# Designing a minibinder against a bacterial thiol-disulfide isomerase

Target, a bacterial thiol-disulfide isomerase (possibly a single domain): MRDEPSGETGPPDGDTYILRLFIAGPSPLSRRAIVNTRRICETHLTGRYELEILDLSQNPELAGPHQIIGAPTLVKESPLPVRRFVGDMSRTAVILHGLGLPDAGGADPFSEP

Starting minibinder: MTEEEYQKILAKLRAEREVLRKQIGIVFKAYLKLEKEDKEKAEAAFELFEKLQAAQSNVSQAIRKVAREIQRLREAQ

The predicted pose of the binder on its target:
Amino acid sequence: MRDEPSGETGPPDGDTYILRLFIAGPSPLSRRAIVNTRRICETHLTGRYELEILDLSQNPELAGPHQIIGAPTLVKESPLPVRRFVGDMSRTAVILHGLGLPDAGGADPFSEP
Amino acid sequence: MTEEEYQKILAKLRAEREVLRKQIGIVFKAYLKLEKEDKEKAEAAFELFEKLQAAQSNVSQAIRKVAREIQRLREAQ
Repeated sequence: MRDEPSGETGPPDGDTYILRLFIAGPSPLSRRAIVNTRRICETHLTGRYELEILDLSQNPELAGPHQIIGAPTLVKESPLPVRRFVGDMSRTAVILHGLGLPDAGGADPFSEP
Repeated sequence: MTEEEYQKILAKLRAEREVLRKQIGIVFKAYLKLEKEDKEKAEAAFELFEKLQAAQSNVSQAIRKVAREIQRLREAQ
């Protein structure tokens, strides 16, 4: 018997977020994406995430299956659903919302025009 | 090498990855603080952070390689 009073933002089922950040070589854009992603993980997912940095110049075979059309791209592989974010990951509220994180950072998805 | 021996290696690699994850968090927090105080020291912390990330990536690749060897042993048995 389950009682889940907050059915809109249900908690993740898995204990650990599995995240992959795809970059295109060392660049200032890649550095910003790495720093911004790591900041989100350490602030909101402390102890509950695995983040892999994958350079498409060294792993080109990964672009097709993940539908990586630009770099940098952050992919949340787990918990489901899979989500993708393109850019330098500087828009923290958008990323927190897409990661399905509960009331952790005051993200407000209602502000979209 | 037997599957049991590979499984022990896999457990050790996962433990090492967890230690690296914690170290990366500590160094990254230091980088963020230093960036506000001393840019030269912040860059040194970022270089350490990058080396730790590379080490973690190497451990992750080793984990995948060991997992593939375990799969090969299962298929051969």

All structures and binding effects described here come from computational prediction, not from experiment.

## Mutant 1

p.Arg17Ala + p.Phe28Thr + p.Arg64Phe is a far poorer predicted binder than the starting design, our initial baseline. In the baseline, the binder's Arg17 and Arg64 form salt bridges with the target's strand residues Glu50 and Glu52, while its Phe28 rests against Val35, Arg38 and Arg39 on a target helix. The mutant gives up both charges and the ring, and has no reliable placement. Any of these losses could be responsible.

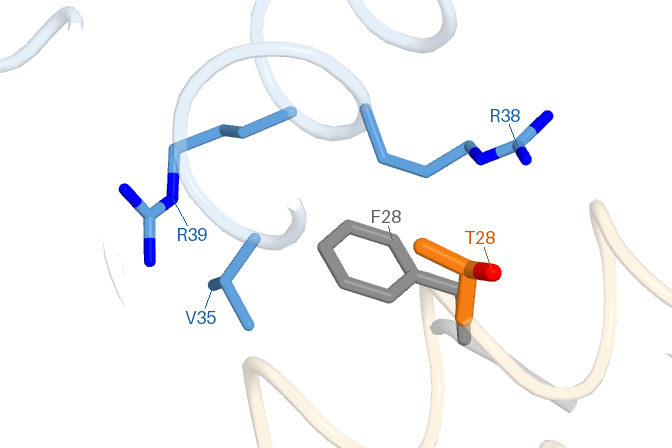
p.Phe28Thr overlaid on the baseline pose near target Val35, Arg38 and Arg39, with the old side chain gray, the new one orange and target residues blue. Each close-up shows one of several predicted models, with close polar atoms joined by dashes; a bond that most other predictions lack is treated as absent in the text.

## Mutant 2

p.Arg17Val + p.Phe28Tyr + p.Phe49Trp scores far below the baseline, and its docking is uncertain. Phe49, on the binder's second helix, normally lies against target Ile34 and Arg38. Enlarging both rings may crowd the target helix, but valine also removes the salt bridge at binder position 17.

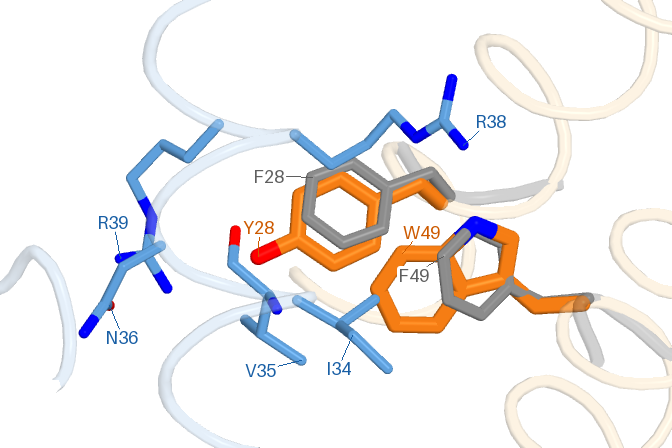
p.Phe28Tyr and p.Phe49Trp overlaid on the baseline pose, with target Ile34, Val35, Asn36, Arg38 and Arg39.

## Mutant 3

On its own, p.Gln53Phe is expected to hurt badly. The binder's Gln53 hydrogen-bonds to target Arg38; phenylalanine cannot, and the model finds no convincing complex. This suggests a site that needs a polar partner for the arginine, has little room for a ring, or both.

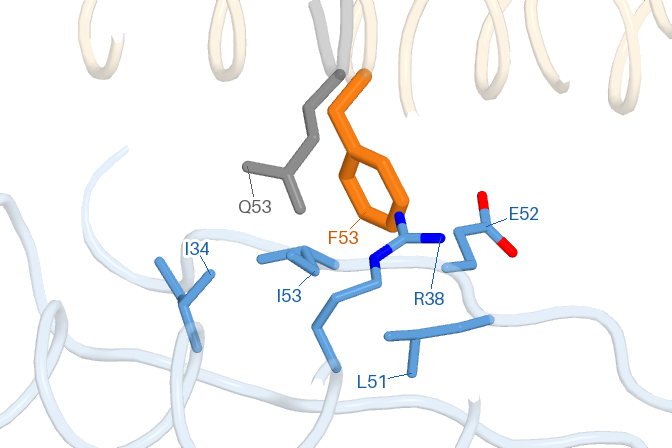
p.Gln53Phe with target Ile34, Arg38, Leu51, Glu52 and Ile53.

## Mutant 4

p.Arg14Tyr + p.Gln56His + p.Ala67Arg outperforms the baseline in silico and replaces it. Binder positions 14 and 67 had no lasting contacts, and both now reach the target's N-terminal stretch: Tyr14 lies on Gly10 and Pro11, while Arg67 leans on Glu8 and hydrogen-bonds to its backbone. His56 hydrogen-bonds to target Glu50, where the glutamine only grazed Arg38 and Leu51.

Elsewhere, binder Arg21 gains a salt bridge to target Glu50, and binder Ser60 settles against target Glu52. The wider interface plausibly explains the gain, though no single mutation can be credited.

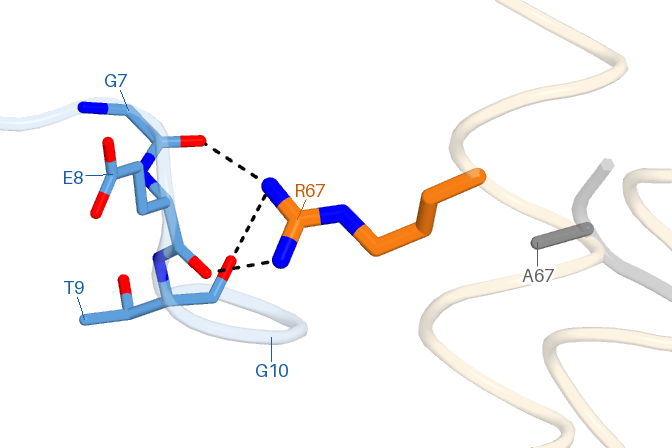
p.Ala67Arg with target Gly7, Glu8, Thr9 and Gly10.

## Mutant 5

p.Glu40Ala + p.Phe49Tyr + p.Gln53Asn is a better predicted binder and becomes the baseline. The binder's Tyr49 keeps the ring against target Ile34 and Arg38 and adds a hydrogen bond to that arginine. The shorter Asn53 preserves its own bond to Arg38 and now touches target Ile53. Binder position 40 makes no steady contact before or after.

Binder Ser57 also gains packing and a hydrogen bond with target Glu52, while binder Arg67 stops leaning on Glu8. A closer fit around Arg38 and the strand is the likely benefit.

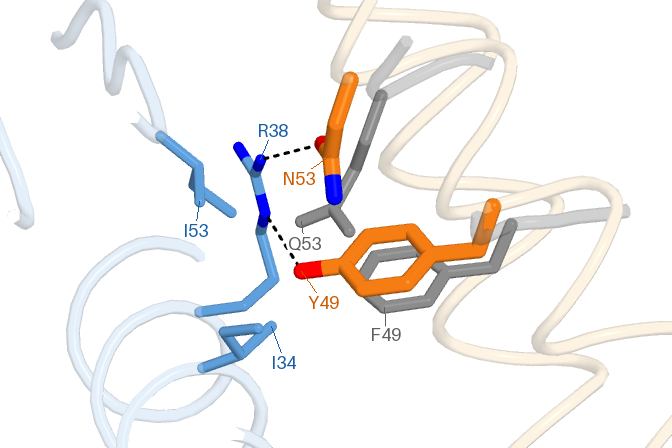
p.Phe49Tyr and p.Gln53Asn with target Ile34, Arg38 and Ile53.

## Mutant 6

p.Arg17Met scores level with the baseline and is not kept. The binder's arginine packs against target Glu50 and forms a salt bridge with it, whereas methionine only brushes it. That bridge appears dispensable here, perhaps because binder Arg21 and His56 also engage the glutamate. The other mutations in mutants 1 and 2 thus become stronger suspects.

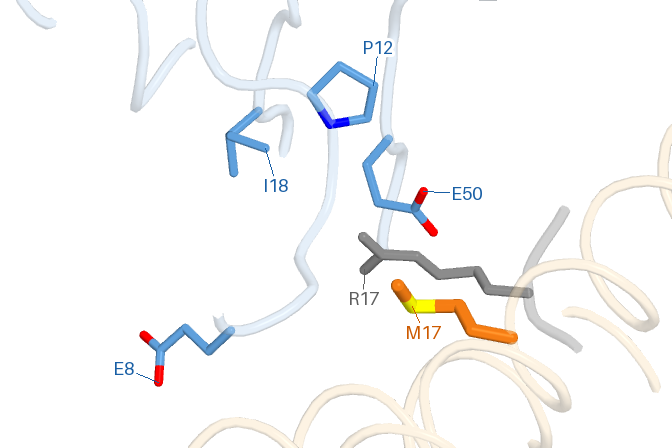
p.Arg17Met with target Glu8, Pro12, Ile18 and Glu50.

## Mutant 7

p.Tyr14Met + p.Phe28Asp + p.Arg64Tyr underperforms severely in silico, leaving no dependable pose. Binder Tyr14 has only a glancing contact with target Pro11 by now, so the other changes look costlier. Aspartate might seem suited to target Arg38 and Arg39, but it cannot cover Val35 as Phe28 does. Tyrosine, meanwhile, cannot replace the salt bridge from binder Arg64 to target Glu52.

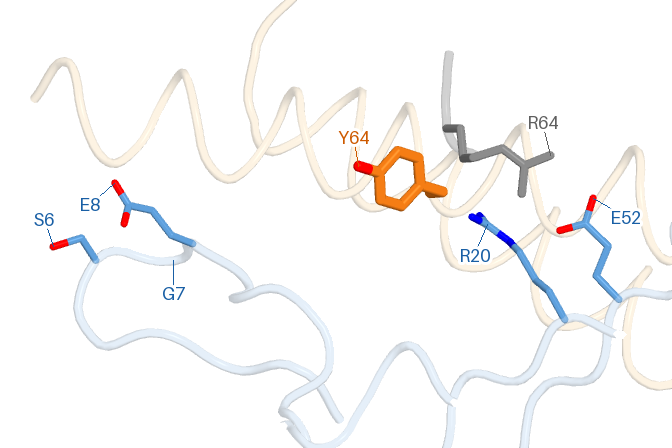
p.Arg64Tyr with target Ser6, Gly7, Glu8, Arg20 and Glu52.

## Mutant 8

With p.Phe49Tyr's position changed again, p.Tyr49Leu + p.Asn53Asp + p.Ser60Thr is about as good a predicted binder as the baseline, which stays. The pose shifts, binder Leu49 loses the tyrosine's contacts with target Ile34 and Arg38, and binder Thr60 only skims target Glu52. The binder's Asp53, however, turns the hydrogen bond with Arg38 into a salt bridge while still touching target Ile53. The charge pair may offset the lost packing.

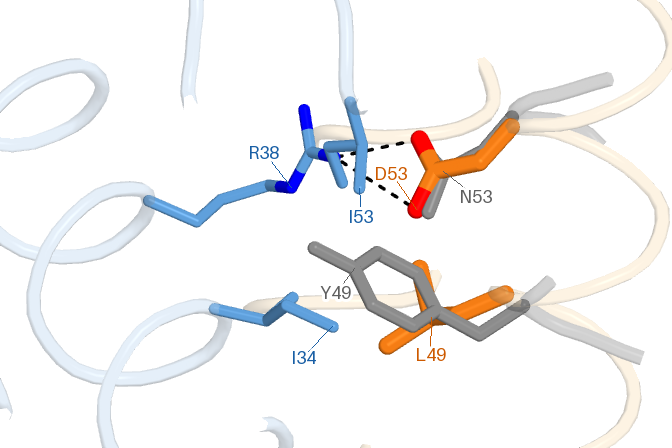
p.Asn53Asp and p.Tyr49Leu with target Ile34, Arg38 and Ile53.

## Mutant 9

p.Phe46Gln + p.Ser60Lys scores well below the baseline, with no trustworthy docking. The binder's Phe46 lies against target Arg31, and glutamine offers no comparable flat, nonpolar face. Lysine could in principle pair with target Glu52, but may be too long for the spot where binder Ser60 packs. The two effects cannot be separated.

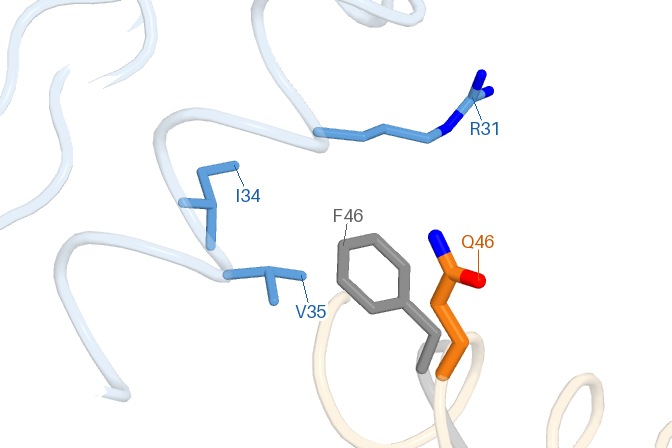
p.Phe46Gln with target Arg31, Ile34 and Val35.

## Mutant 10

p.Ile63Phe + p.Arg64Tyr is expected to hurt substantially. Binder position 63 makes no steady contact with either side chain. Tyr64 merely grazes target Ile18, forfeiting the arginine's salt bridge to Glu52 and its packing on Gly7 and Glu8. The pose shifts, and binder Glu18 ends up near the like-charged target Glu50. Arg64 therefore seems worth having despite its proximity to the target's positive Arg20, although Phe63 may share the blame.

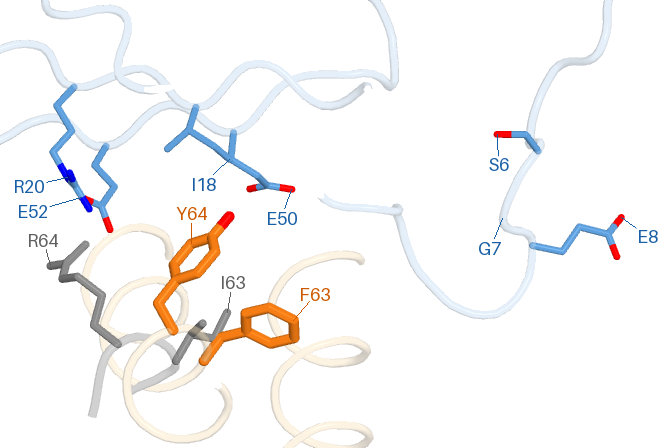
p.Arg64Tyr and p.Ile63Phe with target Ser6, Gly7, Glu8, Ile18, Arg20, Glu50 and Glu52.

## Mutant 11

p.Ile24Trp + p.Phe46Met + p.Arg64Lys is a much poorer predicted binder, and its placement is unresolved. Tryptophan adds bulk where binder Ile24 meets target Arg38, and methionine removes the ring facing target Arg31. Lysine keeps the charge at binder position 64 but has less reach and fewer hydrogen-bond donors. Given the accompanying mutations, we cannot tell whether it would suffice.

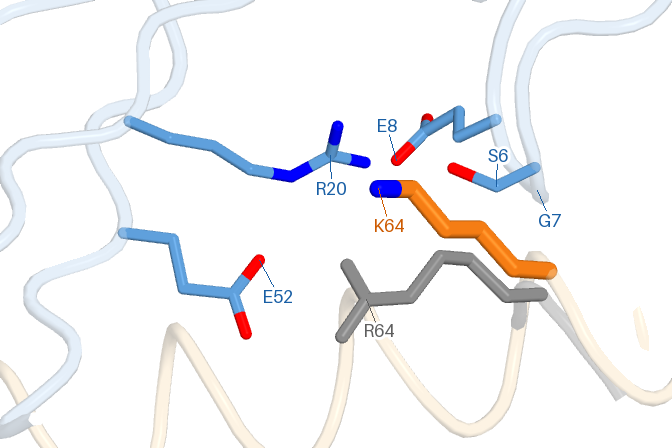
p.Arg64Lys overlaid on the baseline pose, with target Ser6, Gly7, Glu8, Arg20 and Glu52.

## Mutant 12

The single mutation p.His56Arg scores far below the baseline. The binder's arginine forms a salt bridge with target Glu50 in place of the histidine's hydrogen bond, and keeps a bond to the backbone of target Leu51. Yet both it and binder Ser57 lose their packing against target Glu52. A compact side chain may fit the strand better, although the contacts do not fully explain so large a drop.

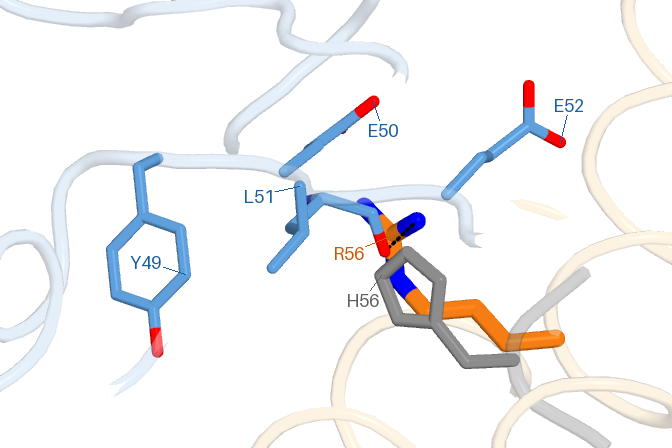
p.His56Arg with target Tyr49, Glu50, Leu51 and Glu52.

## Mutant 13

p.Gly25Arg is expected to help, and is carried forward. Glycine in the binder's first helix hardly reaches target Glu42; arginine lies against it and forms a salt bridge. The pose adjusts, and binder Ile24 comes off target Arg38. Since this is the only mutation, the gain belongs to it, probably through the charge pair and perhaps also because arginine favors a helix more than glycine does.

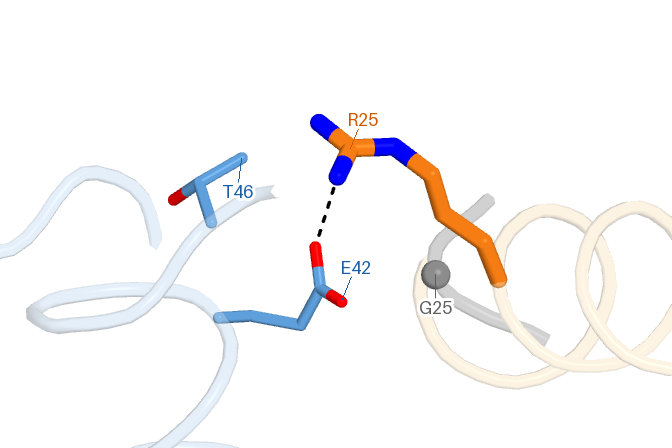
p.Gly25Arg with target Glu42 and Thr46.

## Mutant 14

p.Arg17Leu + p.Arg21Tyr + p.Arg64His underperforms the new baseline by a wide margin in silico, yielding no credible complex. The binder loses the arginines that pair with target Glu50, at positions 17 and 21, and the one that pairs with Glu52, at 64. Position 17 tolerated methionine earlier, but stripping all this charge together may leave the acidic strand poorly matched.

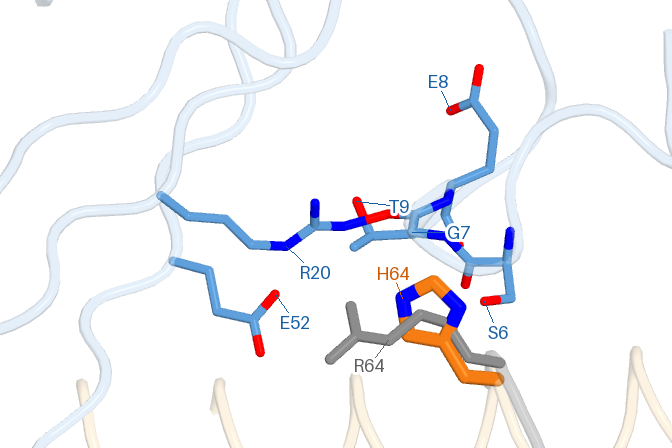
p.Arg64His overlaid on the baseline pose, with target Ser6, Gly7, Glu8, Thr9, Arg20 and Glu52.

## Mutant 15

p.Leu32Pro + p.Glu43Val + p.Ser57Glu is a far poorer predicted binder, without a well-defined pose. Binder Leu32 only skirts target Val35 and Arg39, but proline there could disrupt the first helix. Valine removes the salt bridge from binder Glu43 to target Arg31. Glutamate at binder position 57 puts a negative charge where serine hydrogen-bonded to target Glu52. Each is a plausible cause.

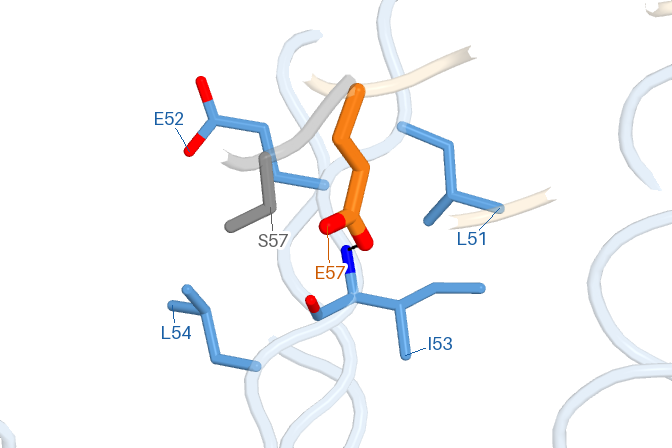
p.Ser57Glu with target Leu51, Glu52, Ile53 and Leu54.

## Mutant 16

p.Arg21Val + p.Glu50Ser scores above the baseline and is kept. Neither new side chain holds a target contact: Val21 gives up the salt bridge to target Glu50, and the binder's own Glu50 had only brushed target Ile34.

As the pose shifts, binder Arg17 and His56 also lose their bonds to target Glu50, and binder Tyr31 stops packing on target Arg31. In exchange, binder Phe46 packs against target Val35 and His56 against target Glu52. Better seating may be the reason, but the contacts alone do not establish it.

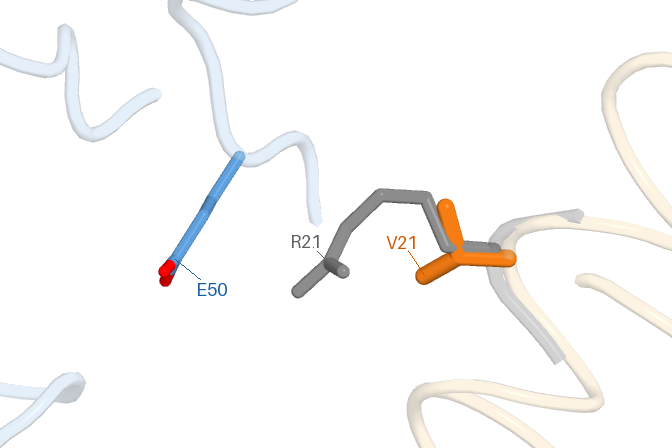
p.Arg21Val with target Glu50.

## What the predictions favor

Mutant 16 is the best design overall, combining the mutations of mutants 4, 5, 13 and 16. It is a far better predicted binder than the start, with a confidently modelled interface.

Final minibinder: MTEEEYQKILAKLYAEREVLVKQIRIVFKAYLKLEKEDKAKAEAAFELYSKLNAAHSNVSQAIRKVRREIQRLREAQ

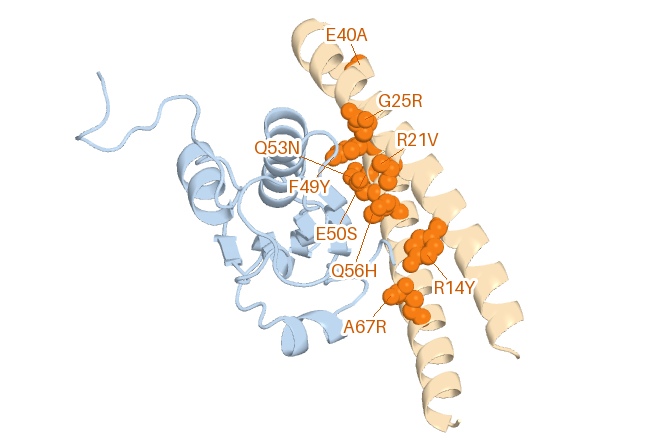
The final complex, with the target pale blue, the binder pale orange and side chains that differ from the start as orange spheres.

Along the target's helix, the predictions favor aromatic binder residues over Ile34, Val35 and the neighboring arginines: Phe28, Tyr31, Phe46 and Tyr49, though the last can be traded away alongside other changes. Polar partners complete this surface. Binder Glu43 and Tyr31 engage target Arg31, binder Arg25 pairs with target Glu42, and a small polar or acidic side chain at binder position 53 meets target Arg38.

On the target's strand, Glu52 appears to matter more than Glu50, whose salt bridges prove expendable. The favored arrangement is compact His56, Ser57 and Ser60 on the binder close against Glu52, with Arg64 supplying the opposite charge.

The clearest things to avoid are phenylalanine at binder position 53 and arginine at 56, each expected to hurt badly on its own. Every mutant replacing binder Phe28, Phe46 or Arg64 also scores far lower, though always with other mutations present. Similarly tentative evidence argues against proline in the first helix and long, charged side chains at binder positions 57 and 60.